Mutating a minibinder against a Streptomyces ANTAR domain protein

The target is an ANTAR domain-containing protein from Streptomyces.

Target sequence: MTAEVLELRLQCAQLRRALDSRAAIDQARGMVMALAPCSCGKAWDVLVDVSQHSNVKLRDVATALVATSEGEPLPTALRRALRLALRRCRPAERA

Starting minibinder sequence: SERERFRREVEREERRLLRALEDPVARSLVRRMVRVARRMLRDPRVDLEEAEEELDRISMEIADLDDFDEARELFRLYMLIKRYLYRLARRRQ

A model of the two together, with the target as the first chain:
Amino acid sequence: MTAEVLELRLQCAQLRRALDSRAAIDQARGMVMALAPCSCGKAWDVLVDVSQHSNVKLRDVATALVATSEGEPLPTALRRALRLALRRCRPAERA
Amino acid sequence: SERERFRREVEREERRLLRALEDPVARSLVRRMVRVARRMLRDPRVDLEEAEEELDRISMEIADLDDFDEARELFRLYMLIKRYLYRLARRRQ
Repeated sequence: MTAEVLELRLQCAQLRRALDSRAAIDQARGMVMALAPCSCGKAWDVLVDVSQHSNVKLRDVATALVATSEGEPLPTALRRALRLALRRCRPAERA
Repeated sequence: SERERFRREVEREERRLLRALEDPVARSLVRRMVRVARRMLRDPRVDLEEAEEELDRISMEIADLDDFDEARELFRLYMLIKRYLYRLARRRQ
């Protein structure tokens, strides 16, 4: 294995990991939009809110949410934070 | 007033964050967010869609920071400004 080939393989792995991380965030945004359609698609702010109130990195919140599509239960702290963030994101209930 | 409370909160957060953060990238993000907030304060007819788009671009850069604690502090300011933006948008409806 030449040094050039090894370096290219490492670079490809780094790019794949970055693409996978971004994909999880985008998938989680879509799931939030399905849960709160009347929020008009500000799903990003819901994920930020969950991250802030659960003290969990945004990427880890997204990964955990996407994992629920494979049958993983959402950790109790994240589920509670998500429920509260969705309520805060729905200003029509407060207007 | 709601505008004066927002102004004071933004100024307080700017001072706190610039004192606490040493990373130039993080400090730049603070200044960029405060610039958006000041534009919203100066101009009652500010284009809120443009302001929201700029904040969203900044927030994606915050999410890319390696330091979780820095990102968390920056998101606190982001949410403060975003909440005020939504209040302004609701009043224009």

All structures here are computed, and every verdict on binding is a prediction drawn from a modelled interface rather than a measurement.

What happens when F68M and Y78M are made together in the binder's fourth helix? The pair is predicted to be neutral. Met68 lies against target Asn55, Val56 and Lys57 as Phe68 did, while Met78 gives up the tyrosine's hydrogen bond to target Asp45 and only grazes the surface. Neither ring seems essential when methionine takes its place. The starting design remains the baseline, the best so far, on which the next mutant is built.

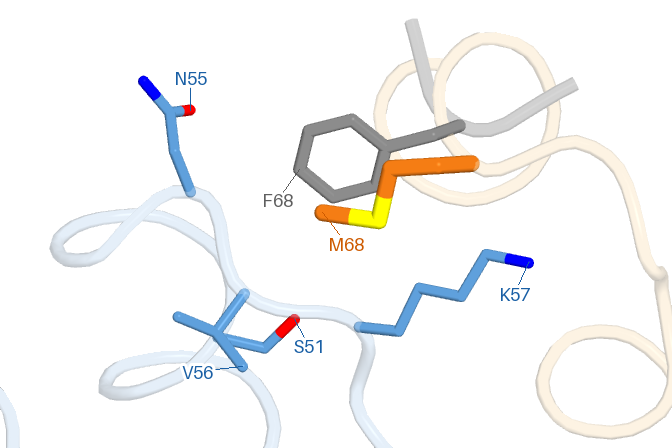
F68M is shown with the old side chain in gray, the new one in orange, and target Ser51, Asn55, Val56 and Lys57 in blue. The close-ups each come from a single predicted structure, whose polar contacts are dashed; the description keeps to bonds found in a majority of the models.

How does the same helix respond to Y78I with K82N? This mutant is predicted to bind more weakly. In the baseline, binder Tyr78 hydrogen-bonds to target Asp45, and binder Lys82 forms a salt bridge with it. The mutant cannot be placed reliably on the target, but removing both a hydroxyl and a positive charge from around that carboxylate is a plausible cause.

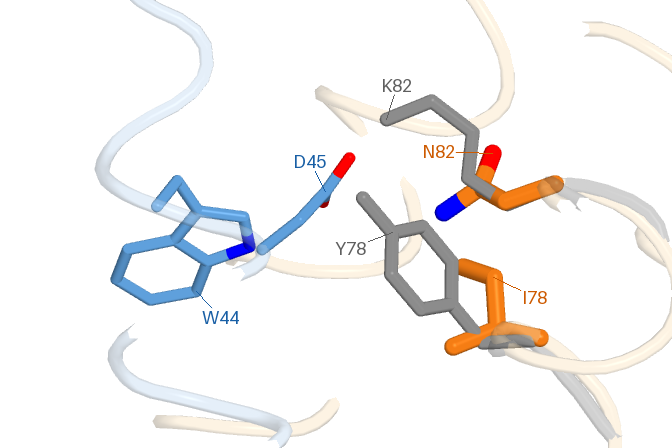
Y78I and K82N are overlaid on the baseline pose beside target Trp44 and Asp45.

What does F75V do on its own? It is predicted to be deleterious. Binder Phe75 reaches from helix 4 to target Trp44, Val48 and Gln52. No dependable pose emerges with valine, which is also hydrophobic but probably too short to fill the same space.

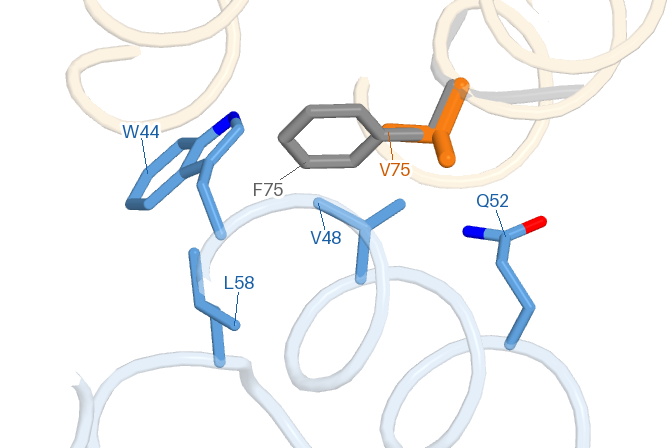
F75V is superimposed on the baseline pose with target Trp44, Val48, Gln52 and Leu58.

Suppose D64M in helix 3 is paired with K82L? The mutant is predicted to bind more weakly, and its position on the target is uncertain. Binder Asp64 only brushed target Arg59, whereas Lys82 made a salt bridge to target Asp45 that leucine cannot supply. That makes K82L the likelier cause, though this pair cannot separate the effects.

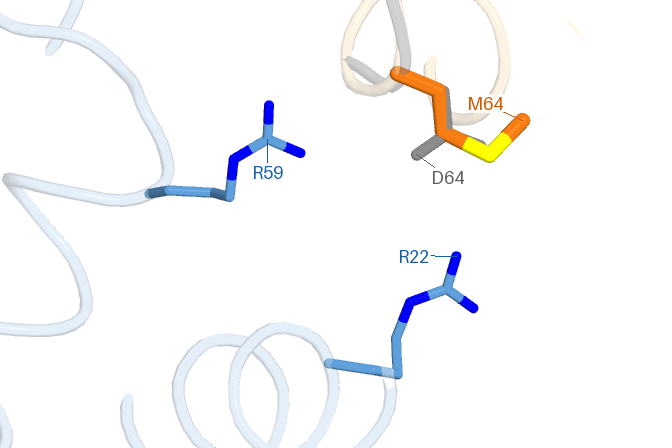
D64M is laid onto the baseline pose near target Arg22 and Arg59.

And if the only mutation is D64E? Predicted binding is about the same. Glutamate keeps the negative charge and adds reach, yet finds no lasting partner on the target. Since the aspartate hardly met target Arg59, there seems to have been little to lose. The baseline is unchanged.

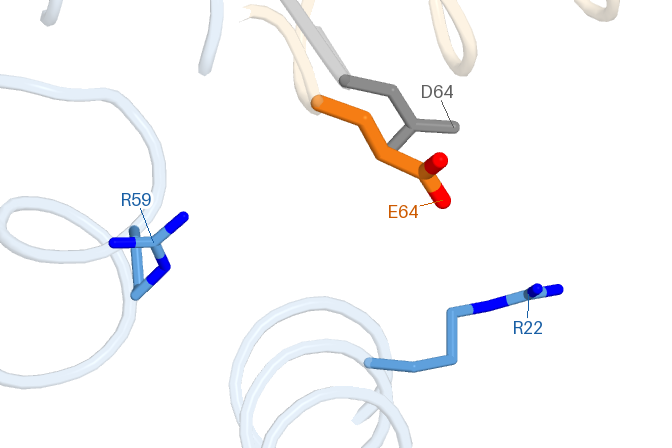
D64E appears with target Arg22 and Arg59.

What comes of combining M60Y and R76E? Together they are predicted to be neutral. Binder Met60, in helix 3, only skimmed target Arg29 and Trp44, whereas Tyr60 rests against target Arg22 and Trp44 and hydrogen-bonds to Asp26 and Arg29. Binder residue 76 stays at the fringe of target Gln52. The richer contacts do not explain the unchanged outcome, and neither mutation is kept.

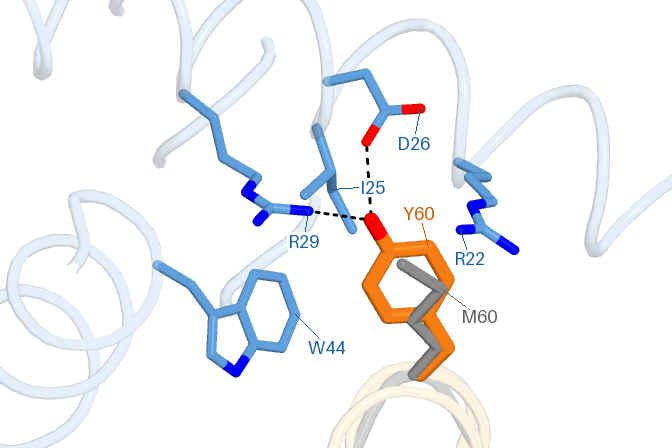
M60Y is shown among target Arg22, Ile25, Asp26, Arg29 and Trp44, with the old binder laid onto the new pose.

How does R72Y fare in helix 4? It is predicted to be deleterious. Binder Arg72 makes a backbone hydrogen bond with target Gln52 and also hydrogen-bonds to target Asn55. The mutant has no trustworthy pose, but a rigid ring may be unable to reach these polar groups as the long, flexible arginine does.

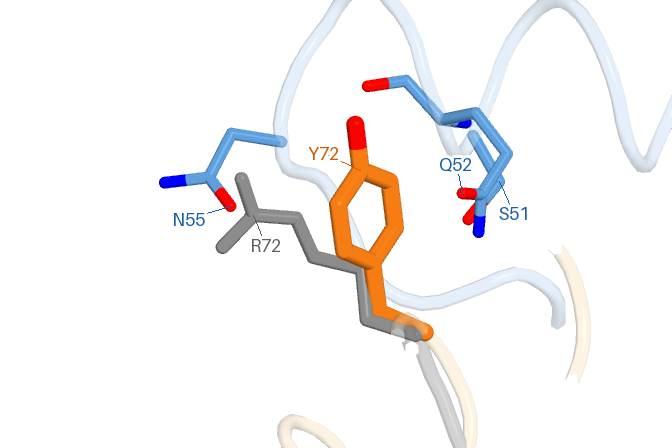
R72Y is overlaid on the baseline pose next to target Ser51, Gln52 and Asn55.

What about R72F together with K82R? This mutant is predicted to bind more weakly, with no settled placement on the target. Phenylalanine's side chain cannot hydrogen-bond to target Gln52 or Asn55, and Arg82 changes the shape of the charge offered to target Asp45. Either mutation could contribute.

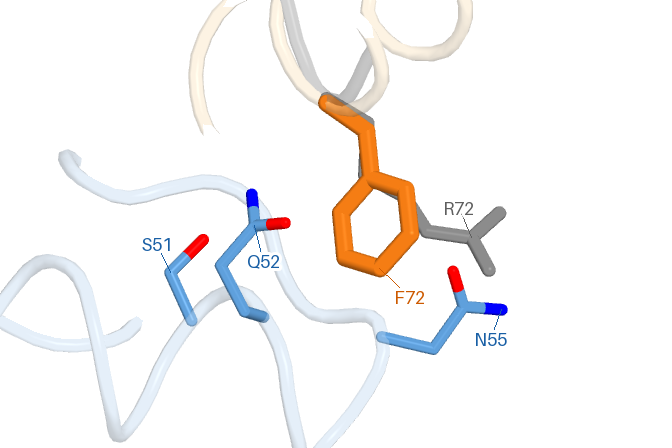
R72F is superimposed on the baseline pose by target Ser51, Gln52 and Asn55.

What follows from S59A, which removes a hydroxyl from helix 3? The mutant is predicted to bind more tightly. Binder Ala59 still sits against target Trp44, without the serine's hydrogen bond. Nearby, binder Asp56 now meets Trp44 and no longer lies close to the like charge of target Asp45, binder Met60 reaches target Ile25, and binder Asp66 gains a backbone hydrogen bond with target Lys57. Binder Tyr78 loses its hydrogen bond to Asp45, and Lys82 its packing there.

A small nonpolar side chain may let the helix settle better against the tryptophan ring, outweighing those losses. S59A is carried forward as the new baseline.

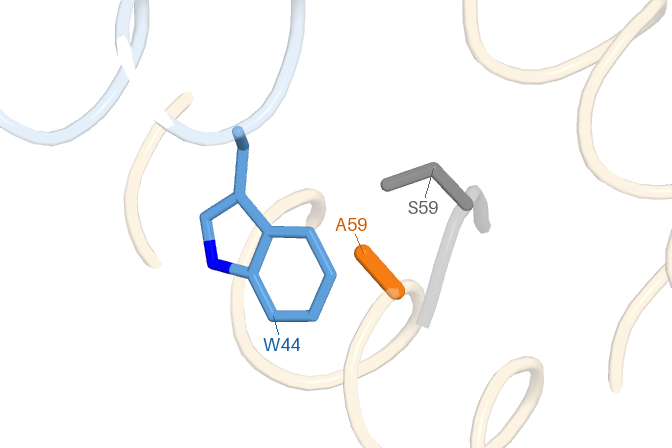
S59A is shown beside target Trp44.

On this baseline, what do A63D and R72N do? The pair is predicted to be deleterious. Where binder Ala63 made only glancing contact, Asp63 forms a salt bridge with target Arg59 and backbone hydrogen bonds along target Lys57, Leu58 and Arg59. But binder Asn72 scarcely reaches target Gln52 and Asn55, and binder Asp64 and Asp66 lose their salt bridges to target Arg22 and Arg59, respectively. Although Asp64 pairs with Arg59 instead, the gains apparently fail to cover the losses.

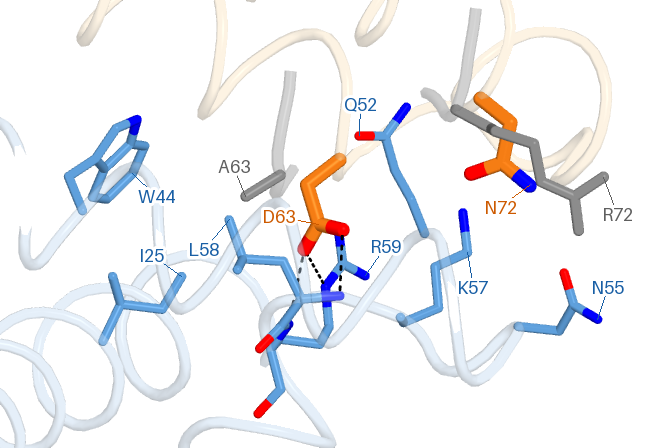
A63D and R72N appear with target residues including Gln52, Asn55, Lys57, Leu58 and Arg59.

What is the effect of M79R in helix 4? The mutant is predicted to bind more weakly. Binder Met79 lies against target Asp45 and Val48. Arginine keeps the Val48 contact and forms a salt bridge with target Asp49, but leaves Asp45. The new ion pair may not repay the cost of drawing a charge partly out of water beside a hydrophobic residue.

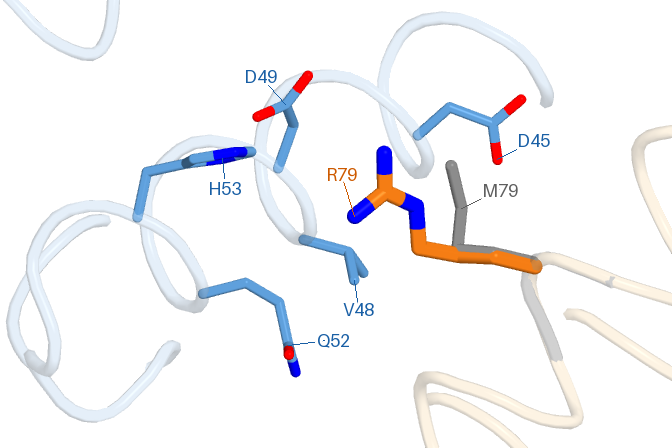
M79R is shown with target Asp45, Val48, Asp49, Gln52 and His53.

Where does A59L with R72E lead? This mutant is predicted to bind far more weakly and cannot be positioned with confidence. Leucine may crowd target Trp44, while glutamate lacks the hydrogen-bond donors that arginine offered target Gln52 and Asn55. How much each matters is unresolved.

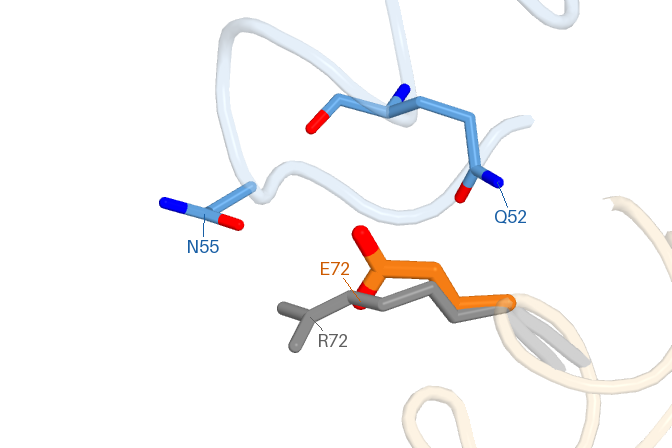
R72E is laid onto the baseline pose near target Gln52 and Asn55.

How does the interface take M79W? The mutation is predicted to be strongly deleterious, and no reliable pose results. A broad, rigid indole probably does not fit where methionine meets target Asp45 and Val48. Taken with M79R, this suggests that the position suits a flexible, uncharged side chain of moderate size.

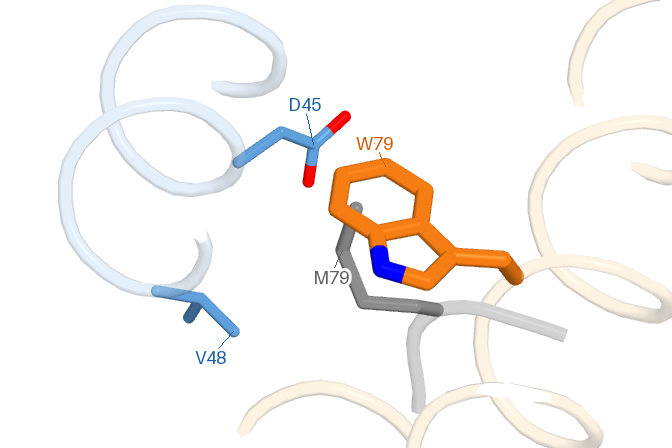
M79W appears beside target Asp45 and Val48.

What if the mutation is A59T? The mutant is predicted to bind far more weakly, and its contacts cannot be read with confidence. Threonine branches right next to the backbone and may hold the helix away from target Trp44. A tight space would fit the whole series at binder position 59: alanine does better than serine, threonine does much worse than alanine, and leucine belongs to a strongly deleterious pair.

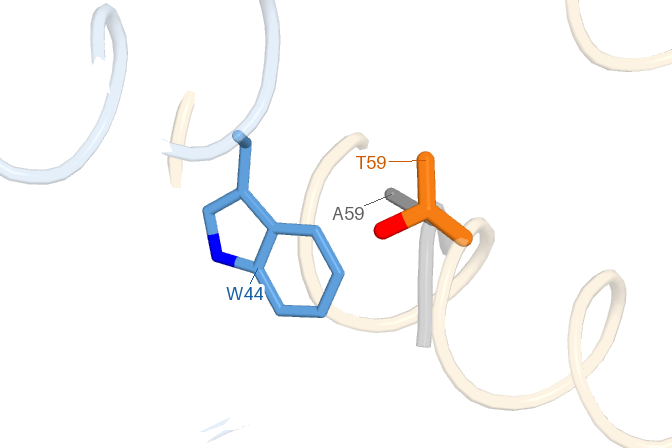
A59T is shown next to target Trp44.

What does K82R do without a partner mutation? It is predicted to be strongly deleterious. In the baseline, binder Lys82 both pairs with target Asp45 and hydrogen-bonds to the backbone of target Gly41. The mutant's placement is uncertain, but arginine's wide, flat tip may not fit where lysine's compact amino group serves both partners. Keeping the charge is evidently not enough.

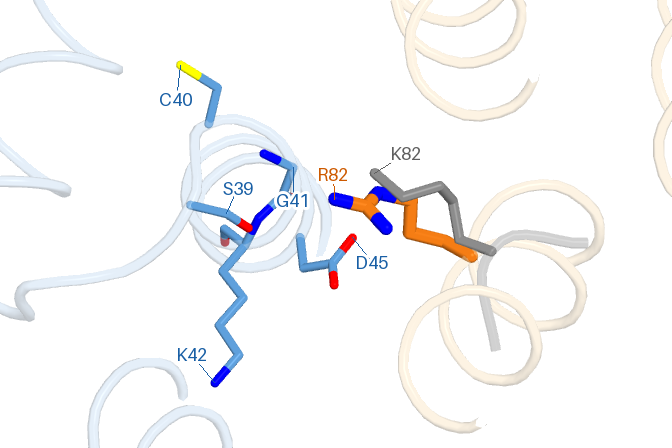
K82R is shown with target Ser39, Cys40, Gly41, Lys42 and Asp45.

How does M60R compare with the baseline? It is predicted to bind more weakly. Binder Met60 nestles against target Arg22, Ile25 and Trp44. Arginine retains Trp44 and gains a salt bridge to target Asp26, but loses the other packing and approaches the positive charge of target Arg29. Repulsion and poorer packing probably outweigh the bridge, consistent with uncharged tyrosine being tolerated here in an earlier pair.

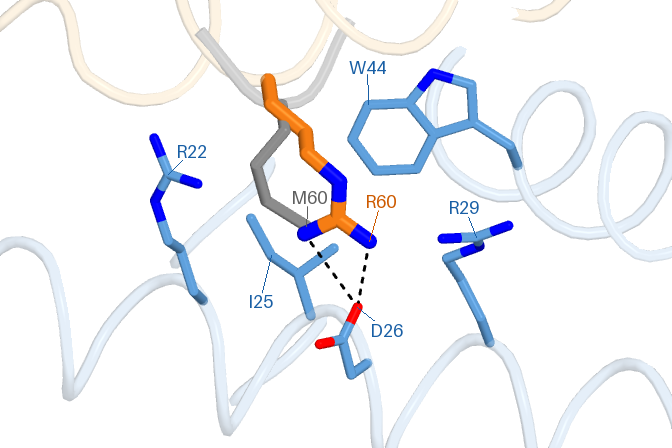
M60R appears among target Arg22, Ile25, Asp26, Arg29 and Trp44.

What happens when D56N and D64M are made together in helix 3? The mutant is predicted to bind far more tightly. Binder Asn56 rests on target Trp44 as the aspartate did. Met64 trades a salt bridge with target Arg22 for packing against Ser21 and Arg22, along with a backbone hydrogen bond to target Arg59. Binder Glu61 takes over the bridge to Arg22, and binder Tyr78 regains its hydrogen bond to target Asp45.

The interface thus seems to gain packing without leaving Arg22 unpaired, and a neutral residue 56 may also suit the neighbourhood of Asp45. Neither mutation is tested alone, so the credit belongs to the pair, and both join the baseline. The earlier setback of D64M with K82L shows why a mutation should not be judged from one combination.

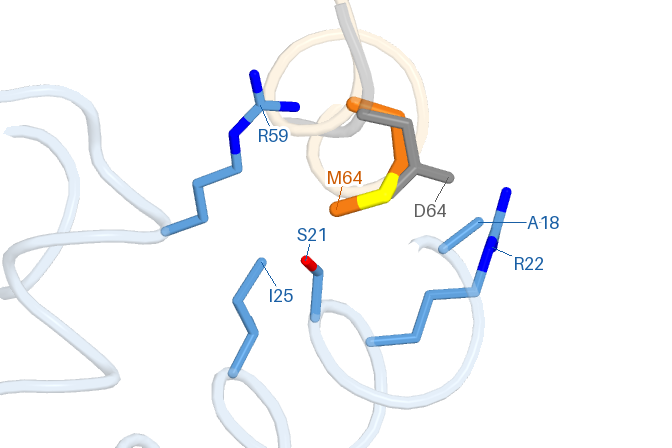
D64M is shown with target Ala18, Ser21, Arg22, Ile25 and Arg59.

The best design overall carries D56N, S59A and D64M. It is predicted to bind far more tightly than the starting design, and its interface is modelled with confidence.

Final sequence: SERERFRREVEREERRLLRALEDPVARSLVRRMVRVARRMLRDPRVDLEEAEEELNRIAMEIAMLDDFDEARELFRLYMLIKRYLYRLARRRQ

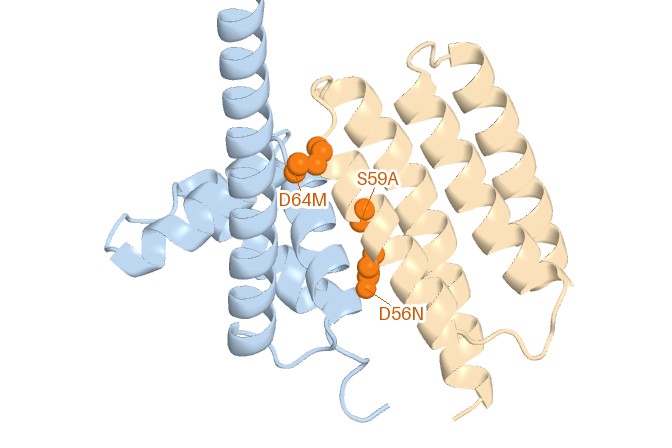
The whole final complex shows the target in pale blue and the binder in pale orange, with the side chains from D56N, S59A and D64M as orange spheres.

So what does this target want from a binder? Along binder helix 3, the predictions favor close, largely uncharged packing: alanine at 59 against target Trp44, methionine at 60 across target Arg22, Ile25 and Trp44, and the combination of Asn56 and Met64. In the best model, binder Glu61 and the loop residue Asp66 supply the acidic partners for target Arg22 and Arg59.

Along helix 4, they favor arginine at 72 by target Gln52, a large hydrophobic ring at 75 and a flexible methionine at 79 over target Val48, and lysine specifically at 82 for target Gly41 and Asp45. Binder Tyr78 and Tyr86 also hydrogen-bond to Asp45, and binder Phe68 covers the target loop from Asn55 to Lys57, although methionines at 68 and 78 are tolerated in the starting design.

The predictions argue against bulk or branching at binder position 59, shrinking 75 to valine, arginine at 60 or 79, tryptophan at 79, and replacing Arg72 or Lys82. They also discourage adding a salt bridge at the expense of packing or hydrogen bonds already in place.